# A nanobody against a Lasiodiplodia cyclase

The surface covered by this nanobody lay on a cyclase from Lasiodiplodia. Much of it was helical, mixing hydrophobic side chains with polar ones, while neighboring loops added aromatic, aliphatic and acidic groups.

The target sequence, possibly a single domain of the protein, was: MNDDIININTQSSTQWDGFRHHAWAQNGGLQTRGVLVDWAGWARKQDIPINFLEGSIIPLDHVKAIISEKKIELRPGDVLFIRSGFAEFLKALSVEDQLNISQRSPPEYIGLESTKATLRWFWENQLSAVAGDTFGLETMGGSNTEYLLHQWLLAGWGMPIGELFDLEELAERCAQEGRYTFYLSSVPVKMPGGVASPPNAVAIL

The starting nanobody was: QVQLVETGGGLVQPGGSLRLSCTASGFTFRNSLMTWYRQAPGKQRELVAVIWIFLNVTNYTDSVRGRFTISRDNTKNMVYLQMNSLKPEDTAVYYCNVNNSESWGQGTQVTVSS

A model of the two together, with the target as the first chain:
Amino acid sequence: MNDDIININTQSSTQWDGFRHHAWAQNGGLQTRGVLVDWAGWARKQDIPINFLEGSIIPLDHVKAIISEKKIELRPGDVLFIRSGFAEFLKALSVEDQLNISQRSPPEYIGLESTKATLRWFWENQLSAVAGDTFGLETMGGSNTEYLLHQWLLAGWGMPIGELFDLEELAERCAQEGRYTFYLSSVPVKMPGGVASPPNAVAIL
Amino acid sequence: QVQLVETGGGLVQPGGSLRLSCTASGFTFRNSLMTWYRQAPGKQRELVAVIWIFLNVTNYTDSVRGRFTISRDNTKNMVYLQMNSLKPEDTAVYYCNVNNSESWGQGTQVTVSS
Repeated sequence: MNDDIININTQSSTQWDGFRHHAWAQNGGLQTRGVLVDWAGWARKQDIPINFLEGSIIPLDHVKAIISEKKIELRPGDVLFIRSGFAEFLKALSVEDQLNISQRSPPEYIGLESTKATLRWFWENQLSAVAGDTFGLETMGGSNTEYLLHQWLLAGWGMPIGELFDLEELAERCAQEGRYTFYLSSVPVKMPGGVASPPNAVAIL
Repeated sequence: QVQLVETGGGLVQPGGSLRLSCTASGFTFRNSLMTWYRQAPGKQRELVAVIWIFLNVTNYTDSVRGRFTISRDNTKNMVYLQMNSLKPEDTAVYYCNVNNSESWGQGTQVTVSS
């Protein structure tokens, strides 16, 4: 009976976007399986250089390779969490560099590949939500506007997107235990008139 | 328009502590990088500490690391600077800022002297 409870949000900055999370808040929250794709950890192990800026892309094929390597069979209702390592990257910077990054216009941060294939893959796996550790799920500052994940997931399918999750402790614990699935409990705060809510989320291993 | 109000300054002896507060309005707090700056007489304004309020990532200049702590209360749209082990060299007017905007508050005077 050695369950570990890991807070994966910052209480006031992490959020779920989309209309479905309002229903979660009214009905006792989301209680389902979470799946962690620790892309930063995997990319380093593969000697793939990580560029956190300039609109860099986490390829869908990398996400699939990680899921296969960890022997995870996705299930309908799973919530997929993608760790880019952006928070770790920021923490390693000087205060001046952090300020300089905050002033970039437009922001050009690493994120998930935003393509038709990515959208099809999400649809076919019947996920309840997808989430990341950056300001948006998909790459920011890229030139591709046809298949924006926010437009298709939120407006098209009503699949919530989670942003700004704190995945660092979870990633360490998943690696230590060799297990990248967990029990997710998220009770979003009701916010009148808003489409985004703090997730109030924990992971239980 | 962004409006910033700094409070909490005062006169303190070396080794003492102060807690500065920044009340901010005119923007959404959760999407902001908040900063503290200070300006001593005859010197340029210098960066002291930063907080990425949505990732809760903080950093400090070397001169204050380990002595100062930046924090926030997003429910009140407030940012704090806890200053411990104060030195005469910390004497300055302290300012907060959001996203390095060109809007500045009046600042709050911190004076460290015996």

Residues are numbered sequentially along each chain, without an antibody numbering scheme. All structures and binding effects were computed, and experiments might show something different.

At the outset, the binder's CDR2 spanned the target's helices and loops, with support from CDR1, CDR3 and the framework. In each round a script made one replacement in the parent sequence, meaning the best design up to that point.

## 1. W to F at position 52

With W replaced by F at position 52 in CDR2, the nanobody was predicted to bind far more weakly, and the parent sequence was retained. The tryptophan had nestled among target L90, Q98, I101, S102 and F135 and formed a hydrogen bond to Q98. The variant could not be placed reliably on the target. Phenylalanine has a smaller ring and no hydrogen-bond donor, so it probably left this partly polar site poorly filled.

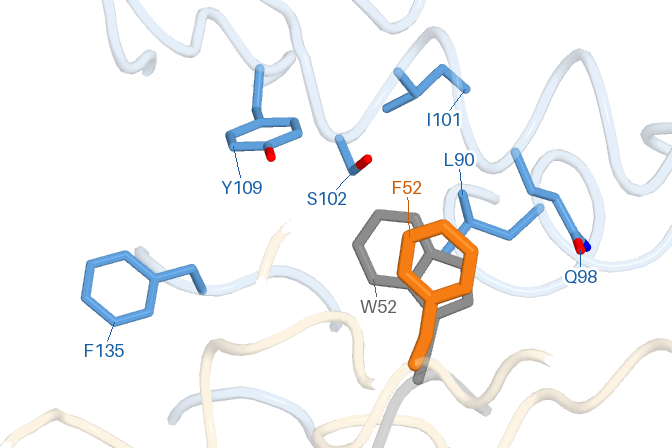
W to F at position 52, with the old side chain in gray, the new one in orange, and target residues including L90, Q98, I101 and F135 in blue. In every panel, a dashed line is a polar contact in that particular model; a bond that most other predictions lack is treated as absent in the text.

## 2. N to R at position 31

The replacement of N by R at position 31 in CDR1 came out ahead in the prediction. Asparagine had made no lasting contact, whereas arginine lay against target F135, hydrogen-bonded to its backbone and formed a salt bridge with target E163. Its length and positive charge plausibly suited these loops, although contacts also shifted elsewhere, including loss of the hydrogen bond from binder W52 to target Q98. R31 entered the parent sequence.

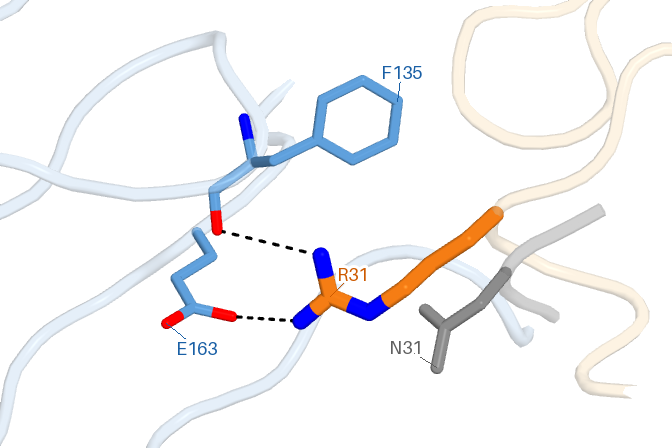
N to R at position 31, shown with target F135 and E163.

## 3. N to E at position 100

Predicted affinity was lower after a change from N to E at position 100 in CDR3, so N100 stayed. The asparagine had touched target L99 and Q103, with a backbone hydrogen bond to Q103. Glutamate still rested against Q103 but lost that bond and the L99 contact. A longer, charged side chain may have been ill suited to this uncharged patch of helix.

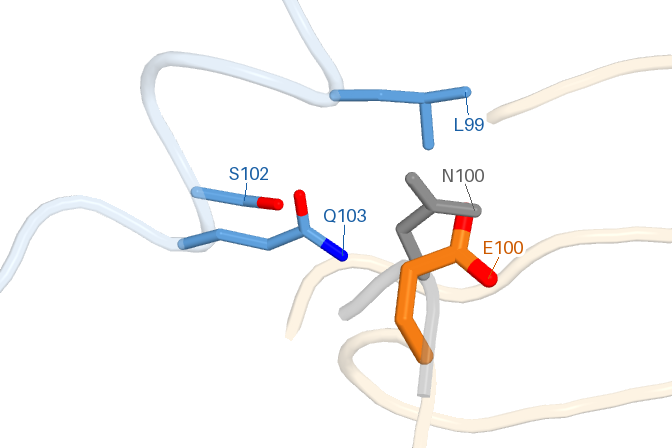
N to E at position 100, beside target L99, S102 and Q103.

## 4. L to I at position 55

Changing L to I at position 55 in CDR2 left predicted affinity essentially level. Both isomers touched target A87, suggesting that this small hydrophobic contact was indifferent to where the side chain branched. Binder W52 regained its hydrogen bond to target Q98 without a net advantage, and leucine was kept.

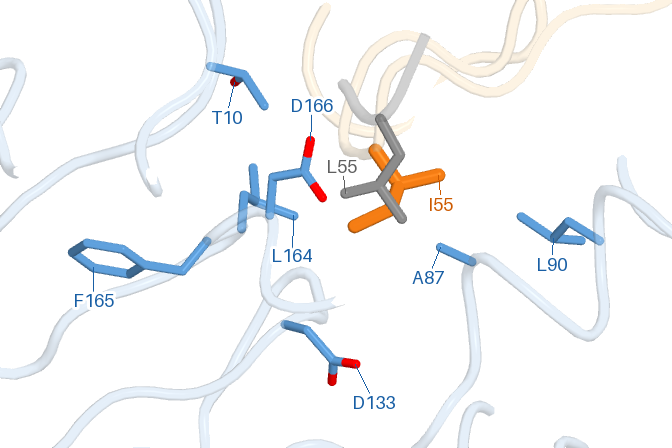
L to I at position 55, among target residues including A87, L90 and L164.

## 5. L to M at position 55

The predicted effect of L to M at position 55 was neutral. Methionine met target A87 as leucine had, consistent with a site that accepted nonpolar side chains of similar volume. Elsewhere, binder N99 reached target S102, while binder N74 lost a hydrogen bond to the backbone of target T10. The parent sequence was unchanged.

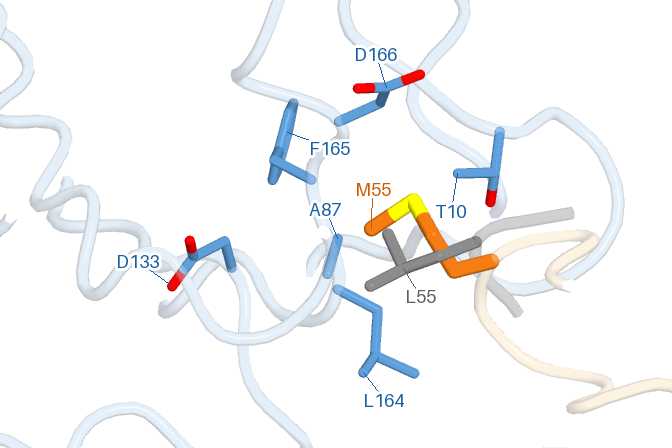
L to M at position 55, with nearby target residues including A87, D133 and L164.

## 6. L to D at position 33

Replacing L with D at position 33 in CDR1 was computed to be strongly unfavorable. Leucine had covered target L99 and S102 on the helical face, and no dependable bound arrangement emerged with aspartate. Burying a carboxylate beside L99 would strip away water without supplying a countercharge, a likely reason for the loss. L33 was retained.

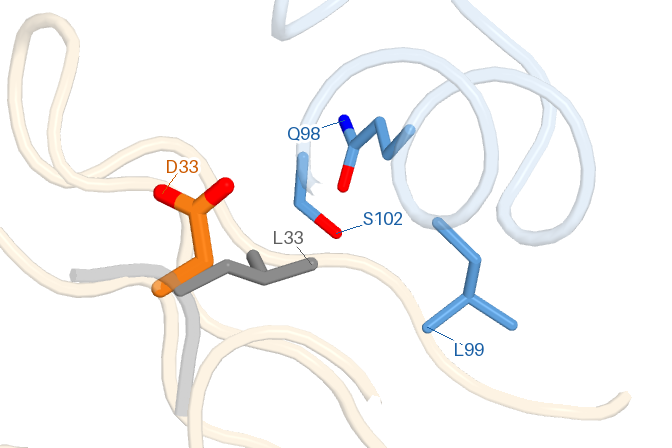
L to D at position 33, overlaid on the parent's pose beside target Q98, L99 and S102.

## 7. N to R at position 59

The variant with N to R at position 59 in CDR2 came out far behind in the prediction and was dropped. Asparagine had hydrogen-bonded to the backbone of target L93 and leaned on target V95. With arginine, the binder's placement became uncertain. The long, charged side chain may not have fitted where the proteins approached so closely.

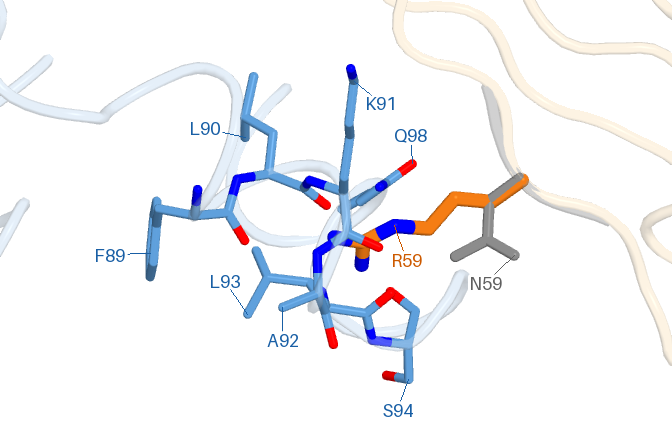
N to R at position 59, superimposed on the parent's pose near target residues including K91, L93, S94 and Q98.

## 8. N to T at position 59

After N to T at position 59, the nanobody was predicted to bind about as tightly as before. Threonine preserved the contact with target V95 but lacked the hydrogen bond to the target L93 backbone. That bond therefore seemed dispensable, though other shifts, including renewed bonding of binder W52 to target Q98, may have compensated. Together with the arginine result, this suggested a preference for compact residues. N59 remained in the parent sequence.

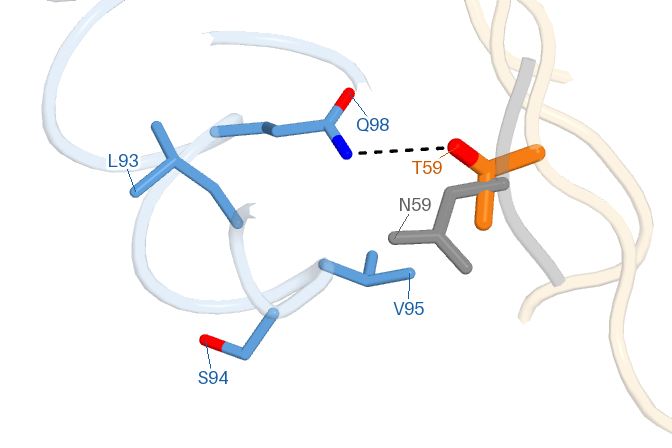
N to T at position 59, shown with target L93, S94, V95 and Q98.

## 9. T to H at position 58

Predicted affinity was higher with T to H at position 58 in CDR2. Threonine had no persistent partner, and histidine only grazed target Q98, so direct contact explained little. Elsewhere, binder L47 met target E96, binder V50 met target Q98, and binder W52 recovered its hydrogen bond to Q98, while binder F54, L55 and N74 gave up contacts. The benefit may have come from a small resettling against the helical face. H58 joined R31 in the parent sequence.

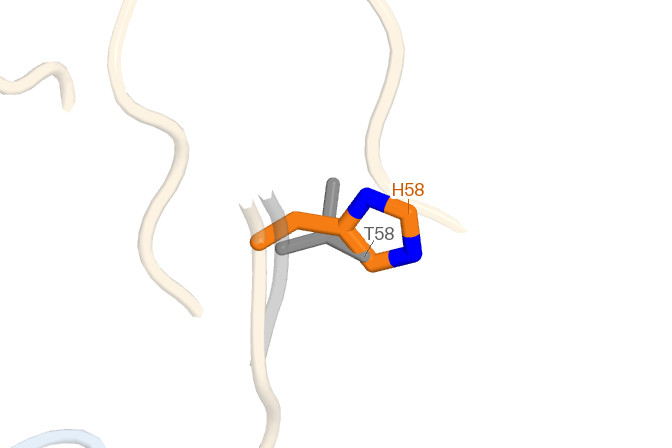
T to H at position 58, with no target residue near enough to be drawn.

## 10. V to I at position 57

The replacement of V by I at position 57 in CDR2 had a negative predicted effect, and valine was kept. Both residues touched target A87, L90 and K91, so the local contacts offered no explanation. Binder I53 and F54 gained interactions, but binder W52 lost its hydrogen bond to target Q98, and binder L47 and L55 parted from target E96 and F86, respectively. Isoleucine may have nudged the loop into a less suitable position.

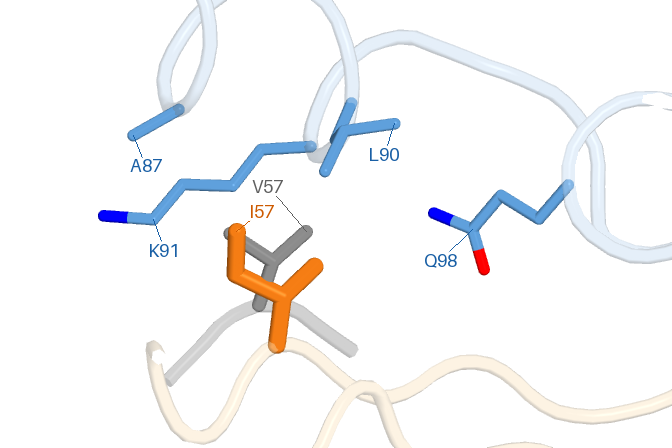
V to I at position 57, beside target A87, L90, K91 and Q98.

## 11. L to W at position 55

Changing L to W at position 55 gave a much lower predicted affinity. In the current parent sequence, leucine lay against target F86, F135 and L164. Tryptophan kept those partners, added target A87 and L90, and hydrogen-bonded to the backbone of target D133. However, binder W52 lost contact with F135, and binder R30 lost a salt bridge to target E163. Since isoleucine and methionine had been tolerated earlier, the bulky indole probably gained its contacts at its neighbors' expense. The replacement was discarded.

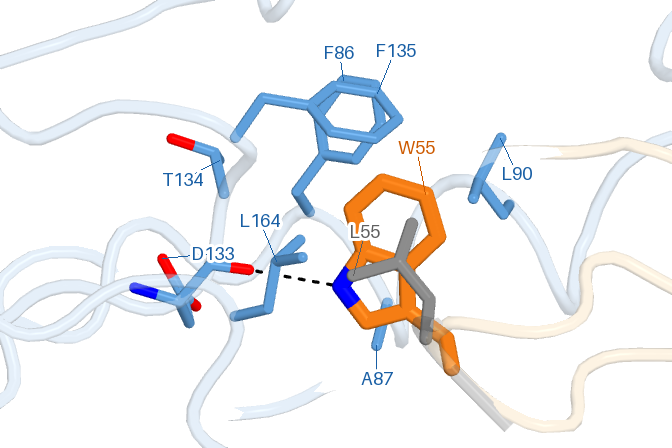
L to W at position 55, among target residues including F86, D133, F135 and L164.

## 12. V to F at position 57

V to F at position 57 came out even in the prediction and was not adopted. Phenylalanine retained target K91 but left A87 and L90. Binder R30 and L33 gained contacts while binder L47 and V50 lost some, changes that may have canceled. Because this larger residue was tolerated, size alone could not account for the isoleucine result.

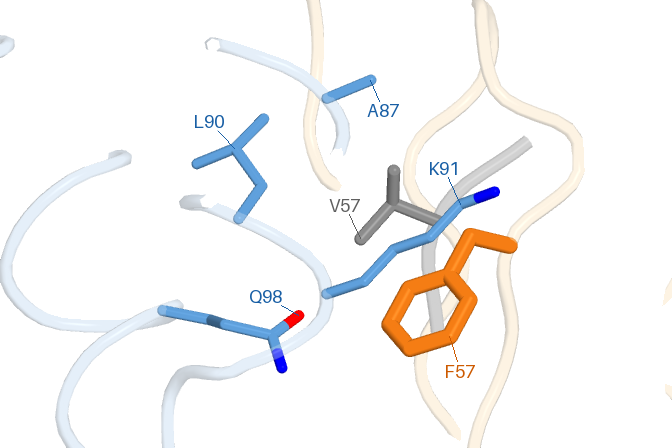
V to F at position 57, shown with target A87, L90, K91 and Q98.

## 13. N to T at position 56

Replacing N with T at position 56 in CDR2 was computed to be neutral. Asparagine had only brushed target K91 and D166, whereas threonine sat against target T10 and hydrogen-bonded to D166. A new hydrogen bond often merely replaces one to water, which may be why it brought no advantage here. The parent sequence kept N56.

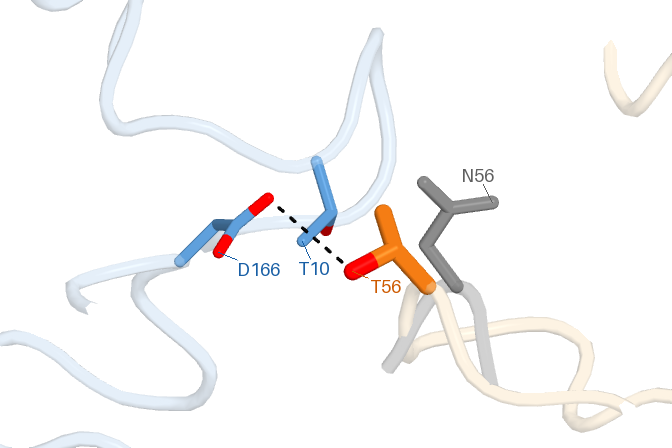
N to T at position 56, beside target T10 and D166.

## 14. R to L at position 31

The predicted effect of R to L at position 31 was strongly negative, so arginine stayed. In the model of this parent sequence, it lay along target P107, Y109 and F135, and the leucine variant found no trustworthy placement. Loss of charge seemed an incomplete explanation, since the starting nanobody had docked with asparagine here. The position may have needed a polar tip despite its nonpolar neighbors.

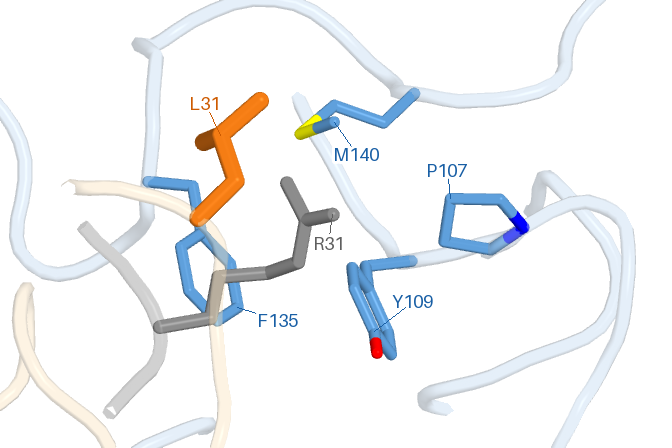
R to L at position 31, with target P107, Y109, F135 and M140.

## 15. F to A at position 54

With F to A at position 54 in CDR2, the nanobody was predicted to bind more tightly. Phenylalanine had been touching only target L164, and alanine maintained that contact. Binder R30, L55 and N100 gained contacts with target Q15, A87 and Q103, respectively, although R30 lost its salt bridge to target E163 and L55 left target F86. The ring had apparently contributed little, and removing it may have let the surrounding residues settle. A54 was carried forward.

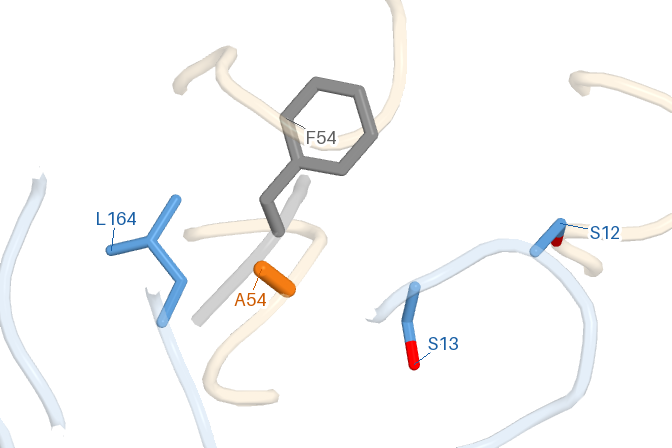
F to A at position 54, near target S12, S13 and L164.

## The resulting design and the target's preferences

The best design combined N to R at position 31, F to A at position 54 and T to H at position 58. It came out far ahead of the starting nanobody in the prediction, with a confidently modelled interface.

Its sequence was: QVQLVETGGGLVQPGGSLRLSCTASGFTFRRSLMTWYRQAPGKQRELVAVIWIALNVHNYTDSVRGRFTISRDNTKNMVYLQMNSLKPEDTAVYYCNVNNSESWGQGTQVTVSS

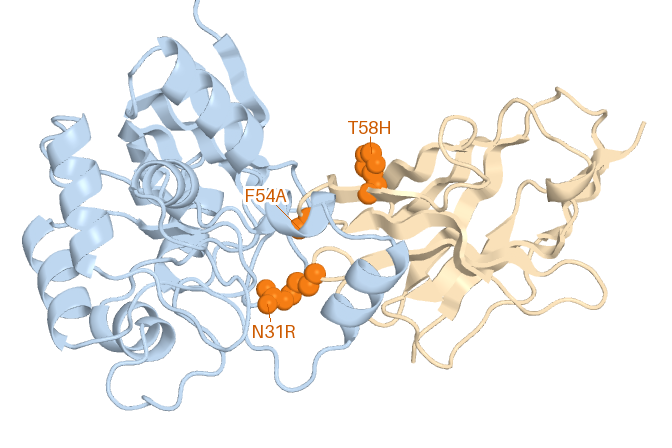
The whole final complex, with the target in pale blue, the binder in pale orange, and side chains that differ from the start as orange spheres.

The predictions favored tryptophan at binder position 52, bridging the target's helical face and F135, and a hydrophobic residue such as leucine at position 33 over target L99. At position 31 they favored arginine, which in the final model engaged target F135 and L164 and paired with E163. Binder L47 and V50 covered target V95, and R30 and N74 reached the target's loops, but these positions were not varied.

Around this core, the predictions favored a small binder residue at 54, a medium nonpolar one at 55, valine or phenylalanine at 57, histidine at 58, a compact polar residue at 59 and asparagine over glutamate at 100. They weighed against shrinking the ring at 52, placing acidic groups near target L99, using leucine at 31 or isoleucine at 57, and crowding 55 or 59 with large side chains.